Editing a nanobody against Piroplasmida LSm5

The starting design was a nanobody modelled against the U6 snRNA-associated Sm-like protein LSm5 from Piroplasmida. Every structure and binding effect described here was computed, not measured.

Starting nanobody: QVQLQESGGGLVQPGGSLRLSCAASGFTFSDYAMSWVRQAPGEGREWVSSIAADGSYTYYADSVKGRFTIARDNVKNTLYLLMDSLKSDDTAVYYCAKTIELGNGTFIVDYWGQGTQVTVSS

Target: MSTIEASAVYLPLALIDKCLGSKIWIIMKNDKEITGTLRGFDDYMNMVLEDVVDYSFSADGVKTTELNDALVNGNNVAMLVPGGKPANLK

Modelled complex:
Amino acid sequence: MSTIEASAVYLPLALIDKCLGSKIWIIMKNDKEITGTLRGFDDYMNMVLEDVVDYSFSADGVKTTELNDALVNGNNVAMLVPGGKPANLK
Amino acid sequence: QVQLQESGGGLVQPGGSLRLSCAASGFTFSDYAMSWVRQAPGEGREWVSSIAADGSYTYYADSVKGRFTIARDNVKNTLYLLMDSLKSDDTAVYYCAKTIELGNGTFIVDYWGQGTQVTVSS
């Protein structure tokens, strides 16, 4: 990532645009995680994903749900991790 | 090469305080937003707090608001998390992250630190 673009944060859509067609890992504000291939997004970080895995965490462990497609509300997103969730993380 | 090294974790009793540090090298620290993210055993990663590159604004998860304070020292290339009024639910490995701000309090992660363990128990 170029230091000039990262410092300025002028084009957040350009940064996420580079993730189109690629796996991403989304950390939500409510103890949920989602992975999937990014198909589209808008200015508010609402995102359409495909080949989705929804991770729900509880005292009993992790529960995963597979979905073909999902719409993610940008208001609930805390962090985006390009490249998806590494296999060695649970 | 980017390096992020957290320190300052440990065992503390409920109601206690800790200060975490994250020493950064291998990049221009003042150009990047920084975040703290924690992971309790058997859980996913939970965003805790973020701070703008120049320190001009800060963000906190609702679960830590009023108890934790994020700060940075762009001269010493160090990120801090001041944790007060600690609860057992704060027990986790705390990761520092080099991030890029997207606006609206959302951040892209570029690099993760190694993590430091915080344990809150009587």

Residues are numbered sequentially along each chain, with no antibody numbering scheme. The nanobody's third hypervariable loop, CDR3, lay along a target strand, where its Phe107 made backbone hydrogen bonds with target Ala78 and Leu80, and its Val109 did the same with Leu80. The loop's Ile100, Leu102 and Ile108 covered a nonpolar patch formed by target Pro12, Leu15, Met45, Leu80 and Pro82. Its Thr106 hydrogen-bonded to the backbone of target Val77.

The framework took part too. Its Val37 and Trp47 met target Met79, its Trp112 rested on target Trp25 and Ile27, and its Arg45 lay against target Trp25 and Leu89. Each step below edited the working design, meaning the best nanobody so far.

1. The edit p.Val109Ile was computed to be strongly unfavorable. Valine had sat against target Met79 and Val81 while its backbone paired with the strand. With isoleucine, the model could not place the nanobody reliably. One extra methylene may be too much where the backbones run so close. The starting sequence remained the working design.

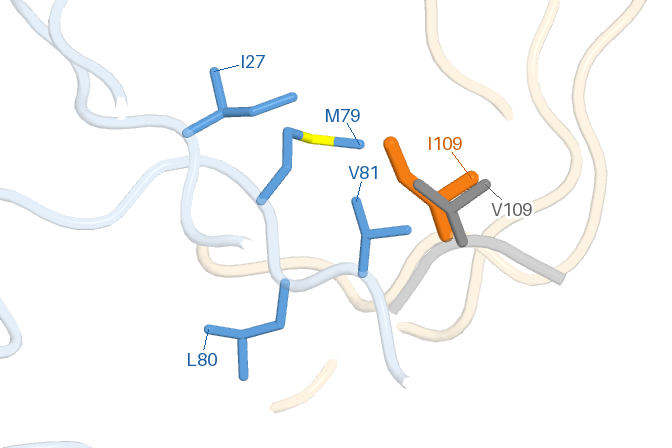
The p.Val109Ile site, with the old side chain in gray, the new one in orange, and target Ile27, Met79, Leu80 and Val81 in blue. Only one of the repeated predictions is pictured each time, with dashes for its possible hydrogen bonds; the discussion ignores those that don't recur across predictions.

2. With p.Leu102Arg, the nanobody was less likely to bind, by the model. Leucine had touched target Pro12, Leu15, Met45 and Leu80. Arginine kept only Met45 and added a hydrogen bond to the backbone of target Asp43, probably a poor exchange for the lost nonpolar packing. Leucine stayed.

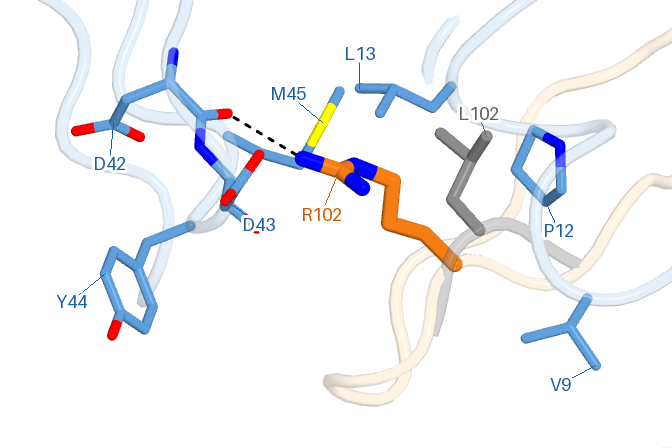
The edit p.Leu102Arg beside target Pro12, Asp43 and Met45.

3. The pair p.Ala53Pro/p.Glu101Leu left predicted binding about the same. Binder position 53, in CDR2, had no lasting target contact before or after, and Leu101 only grazed target Pro12. Binder Asn104 gained a hydrogen bond to the backbone of target Tyr44 and contact with target Met45, while binder Thr106 reached target Met79. These additions brought no evident benefit, and neither edit was kept.

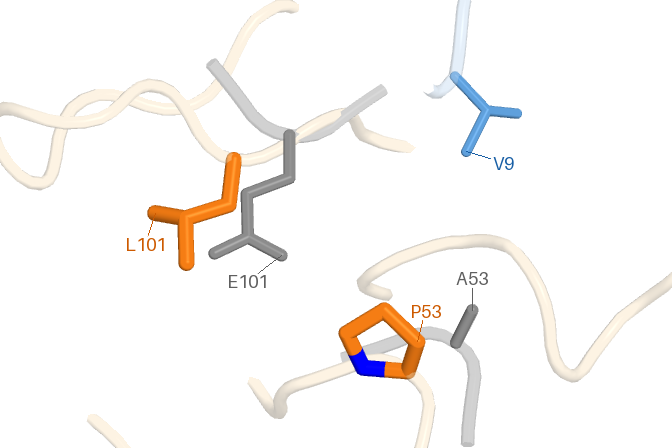
A view of p.Ala53Pro/p.Glu101Leu with target Val9.

4. The combination p.Leu102Met/p.Val109Tyr was much less likely to bind, by the model, and was dropped. Both original side chains had packed against nonpolar target residues, and the variant had no dependable bound arrangement. Given step 1, crowding by the bulky tyrosine is plausible, although the methionine could also have contributed.

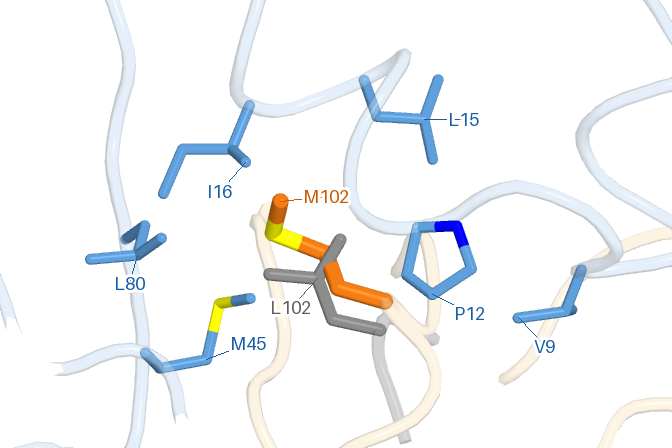
The edit p.Leu102Met, laid onto the working design's pose near target Pro12, Leu15, Met45 and Leu80.

5. On its own, p.Glu101Leu was computed to be roughly neutral. Neither side chain held a steady contact with the target. Binder Asn104 picked up target Met45, and binder Thr106 exchanged its hydrogen bond to target Val77 for packing against target Met79 and Leu80. The loop seemed able to rearrange its contacts without much gain or loss. The working design was unchanged.

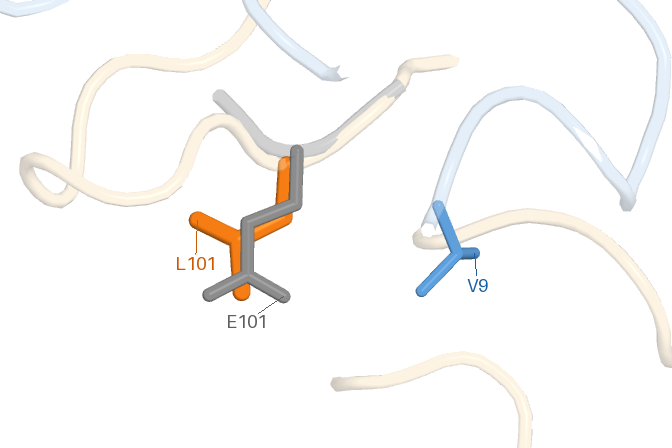
The edit p.Glu101Leu shown with target Val9.

6. The charge reversal p.Glu101Arg was computed to be favorable and entered the working design. Glutamate had made no steady contact, and arginine merely brushed target Pro12. Binder Asn104, however, now packed against target Tyr44 and Met45 and hydrogen-bonded to the Tyr44 backbone, while binder Thr106 lost its bond to target Val77. The benefit may have come indirectly, through loop shape or charge. Step 3 had gained similar contacts to no effect, so they explain it only in part.

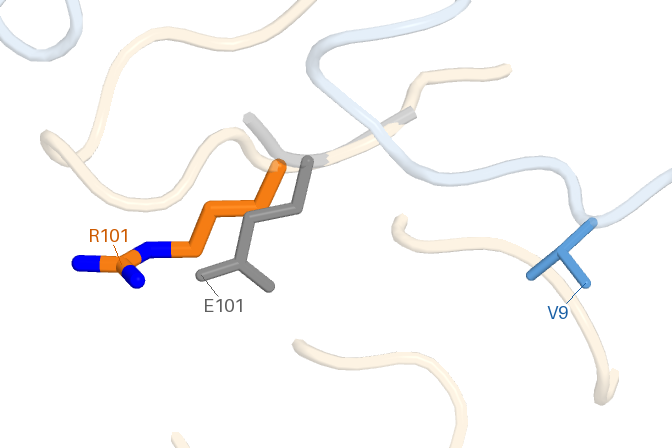
The edit p.Glu101Arg shown with target Val9.

7. By the model, p.Arg101Asp/p.Phe107Leu made binding far less likely. Binder Asp101 still skimmed target Pro12, and binder Leu107 kept the strand pairing while adding contact with target Met79. Elsewhere, binder Trp47 lost target Ala78, and binder Asn104 lost target Tyr44. Either the negative charge or the missing aromatic ring could have unsettled the loop. Both edits were discarded.

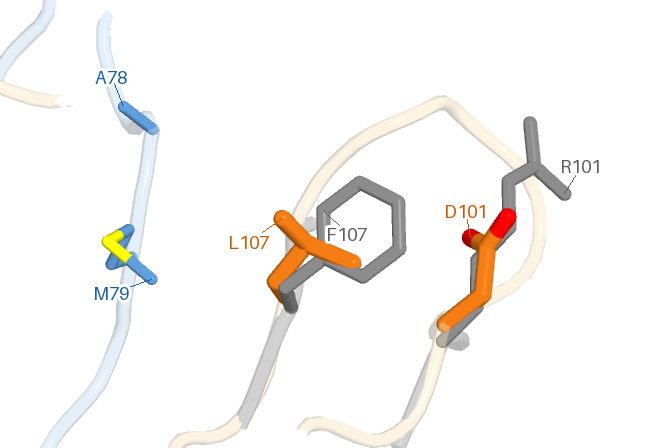
A view of p.Arg101Asp/p.Phe107Leu with target Ala78 and Met79.

8. The pair p.Thr99Ser/p.Leu102Phe was computed to be unfavorable and was set aside. Binder position 99 stayed at the fringe of target Met79. Phe102 retained leucine's contacts with target Pro12 and Met45 and added target Leu13, but binder Asn104 let go of target Tyr44 and Met45. The larger ring may have displaced its neighbor, though the serine's effect was not separated out.

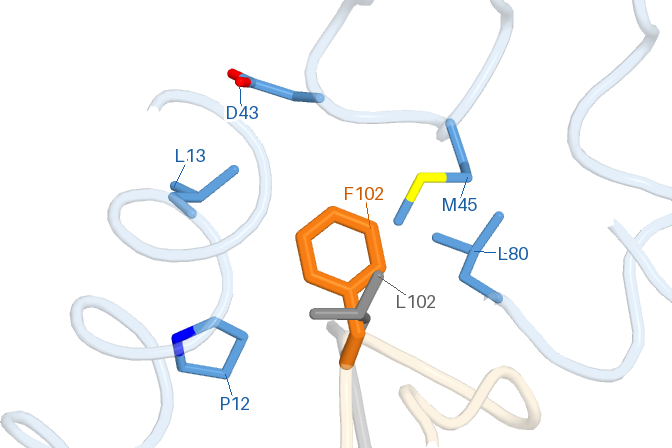
The edit p.Leu102Phe among target Pro12, Leu13, Met45 and Leu80.

9. After p.Arg101Phe, binding was less likely, by the model. Like arginine, phenylalanine scarcely reached target Pro12. Binder Asn104 lost its packing against target Tyr44 and Met45, and binder Thr106 left target Met79 to bond again with target Val77. With so little surface to cover, a hydrophobic residue at position 101 apparently offered no advantage. Arginine was retained.

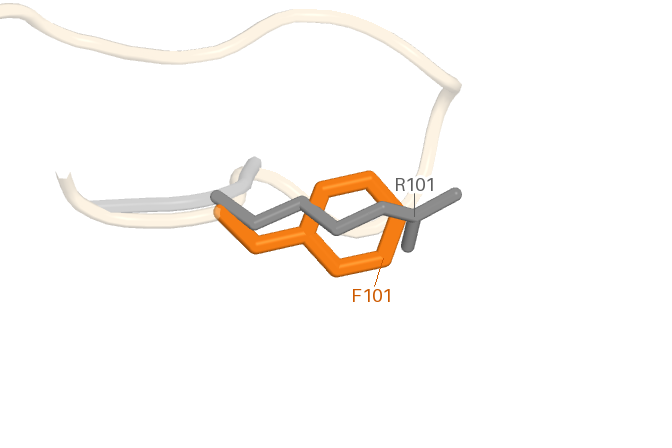
A close-up of p.Arg101Phe, with no target residue near enough to draw.

10. Together, p.Ser35Val/p.Phe107Leu were computed to be highly unfavorable. Binder Ser35, in CDR1, had lain just within reach of target Met79, and Phe107 had paired with the target strand. No trustworthy pose emerged, and the variant was dropped. Leu107 had now appeared in two large setbacks, which casts suspicion on it, but each time it came with another edit.

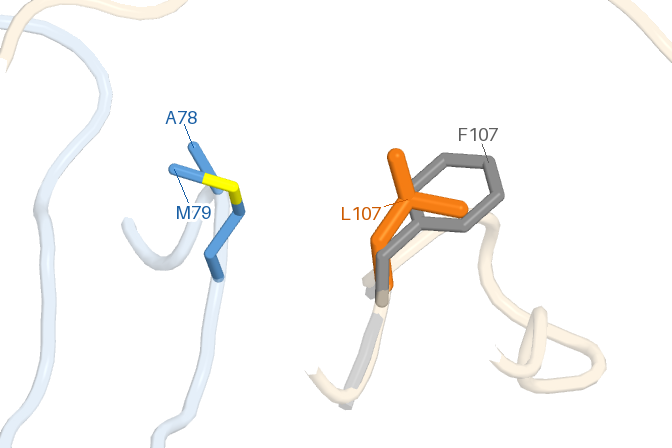
The edit p.Phe107Leu next to target Ala78 and Met79.

11. The edit p.Asn104Phe made the design less likely to bind, by the model. Asparagine had hydrogen-bonded to the backbone of target Tyr44 and rested against Tyr44 and Met45. Phenylalanine, whose side chain cannot form that bond, made only glancing contact with target Lys29 and Asp43. The ring seemingly found nothing to replace what was lost, and it was not kept.

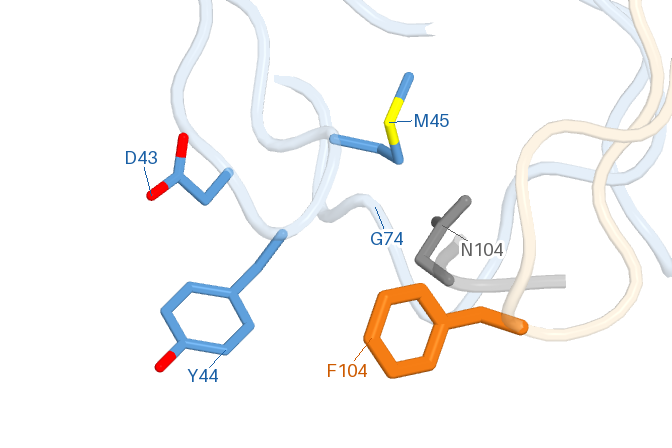
The edit p.Asn104Phe near target Asp43, Tyr44, Met45 and Gly74.

12. Removing the same side chain with p.Asn104Gly was computed to be unfavorable. Glycine held no stable target contact, and binder Thr106 shifted from target Met79 and Leu80 to target Val77. Lost contacts and a more flexible backbone could both have mattered. The working design kept Asn104.

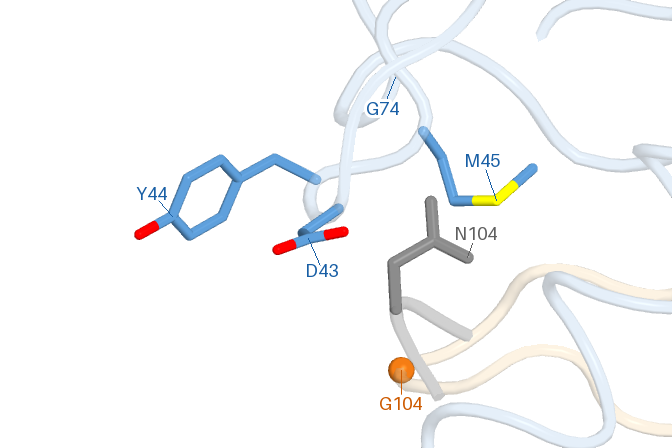
The edit p.Asn104Gly near target Asp43, Tyr44, Met45 and Gly74.

13. With p.Asn104Gln/p.Ile108Leu, the nanobody was about as likely to bind as before, by the model. Glutamine gave up target Tyr44 and Met45 and only grazed target Lys29. Leucine kept isoleucine's contact with target Pro82 but not Leu15. Binder Thr106 moved onto target Met45 and Val77. That shift, or the leucine itself, may have offset the loss of asparagine. Neither edit was adopted here.

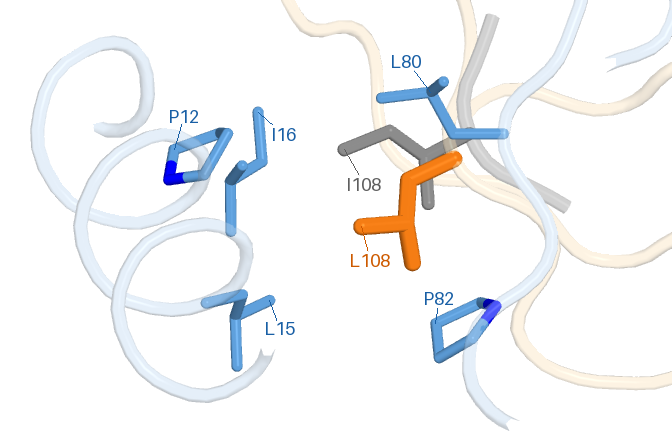
The edit p.Ile108Leu with target Pro12, Leu15, Leu80 and Pro82.

14. The edit p.Ile108Asn was computed to be very unfavorable. Isoleucine had packed against target Leu15 and Pro82, and with asparagine the model found no convincing placement. An amide is costly to bury without hydrogen-bond partners, so the likely lesson is that this position needed a nonpolar side chain. The edit was discarded.

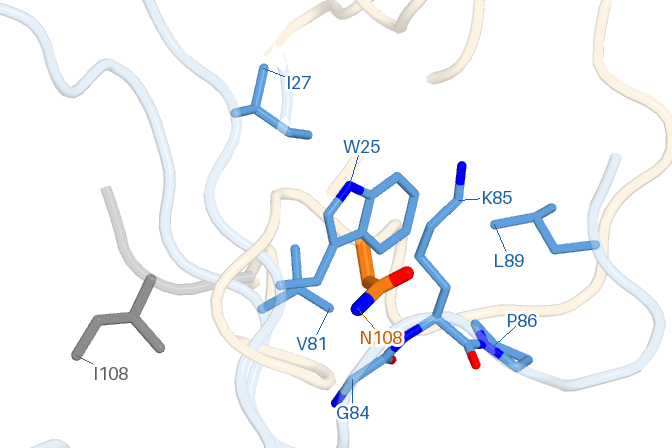
The edit p.Ile108Asn, overlaid on the working design's pose with target Trp25, Ile27, Val81 and Pro86.

15. The variant p.Ile100Leu/p.Ile108Asn was far less likely to bind, by the model, and was not kept. Both isoleucines had touched target Leu15, and the new pose was too uncertain to interpret. Since Asn108 alone had been enough for a large setback, this showed only that Leu100 did not rescue it.

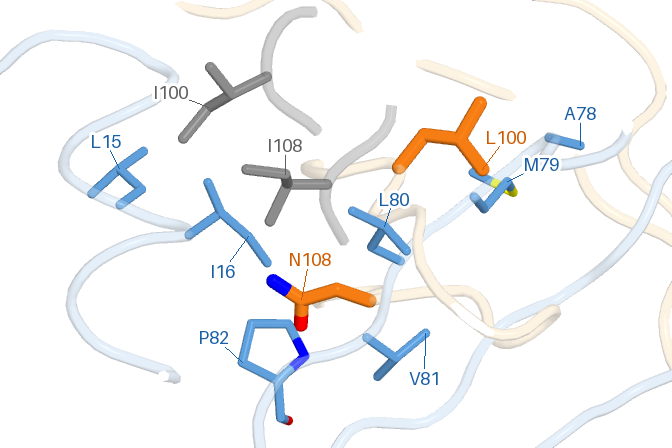
The edits p.Ile100Leu/p.Ile108Asn, laid onto the working design's pose with target Leu15, Ile16, Leu80 and Pro82.

16. The pair p.Thr106Ile/p.Ile108Leu was computed to be favorable, and both edits joined the working design. Threonine had lain against target Met79 and Leu80, whereas Ile106 settled on target Met45 and Val77. Binder Leu108 held target Pro82 but not Leu15, binder Leu102 moved from target Met45 to Leu80, and binder Asn104 released target Tyr44. A fully nonpolar residue at 106 plausibly suited this greasy surface, although neither edit was tested alone.

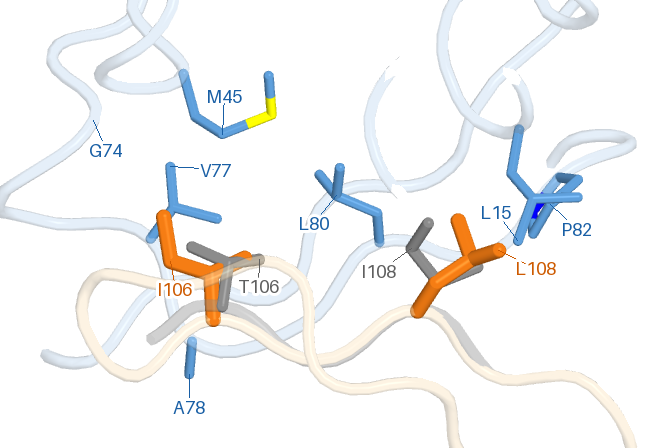
The edits p.Thr106Ile/p.Ile108Leu among target Leu15, Met45, Val77, Leu80 and Pro82.

17. Introducing p.Leu102Arg/p.Phe107Pro made binding much less likely, by the model, and left no reliable pose. Binder Leu102 had covered target Pro12 and Leu80, and Phe107 had bonded to the backbone of target Ala78 and Leu80. Proline lacks the amide hydrogen needed for full strand pairing, and Arg102 had already been unfavorable, so both probably contributed. Neither was carried forward.

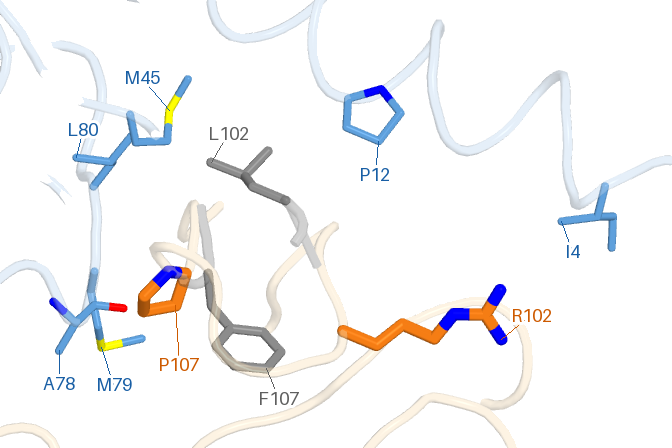
The edits p.Leu102Arg/p.Phe107Pro, overlaid on the working design's pose with target Pro12, Met45, Ala78 and Leu80.

The best design overall came from step 16 and carried p.Glu101Arg/p.Thr106Ile/p.Ile108Leu. By the model, it was far more likely to bind than the starting nanobody, and its interface was predicted with confidence.

Final nanobody: QVQLQESGGGLVQPGGSLRLSCAASGFTFSDYAMSWVRQAPGEGREWVSSIAADGSYTYYADSVKGRFTIARDNVKNTLYLLMDSLKSDDTAVYYCAKTIRLGNGIFLVDYWGQGTQVTVSS

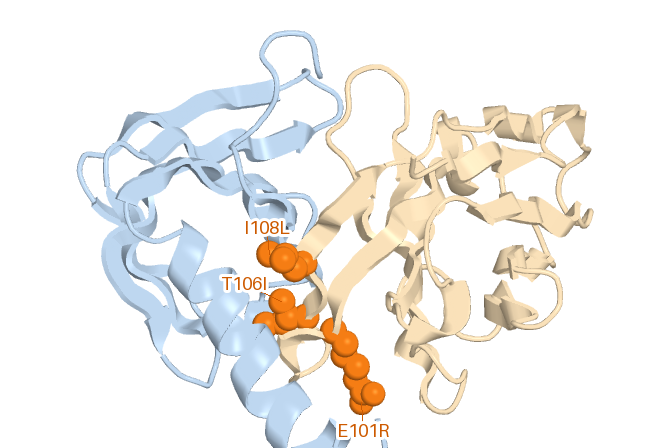
The whole final complex, with the target in pale blue, the nanobody in pale orange, and side chains that differ from the start as orange spheres.

Against LSm5, the predictions favored a CDR3 that paired its backbone with target Ala78 and Leu80 through binder positions 107 and 109, then covered the neighboring surface with aliphatic side chains. Binder Ile100 met target Leu15, Leu102 met target Pro12 and Leu80, Ile106 met target Met45 and Val77, and Leu108 met target Pro82. The framework's Val37, Arg45, Trp47 and Trp112 extended the interface around target Met79 and Trp25, though they were never varied.

Size appeared to matter along with hydrophobicity. The predictions favored valine at binder position 109, where even isoleucine was costly, and, less certainly, phenylalanine at 107. At the edge of the interface, they preferred arginine at binder position 101 despite its minimal contact. They also preferred asparagine at 104 to glycine or phenylalanine, although its bond to target Tyr44 was absent from the final design. The binder changes they argued against were extra bulk at 109, arginine at 102 and a polar amide at 108, along with leucine or proline at 107 on the evidence of paired edits.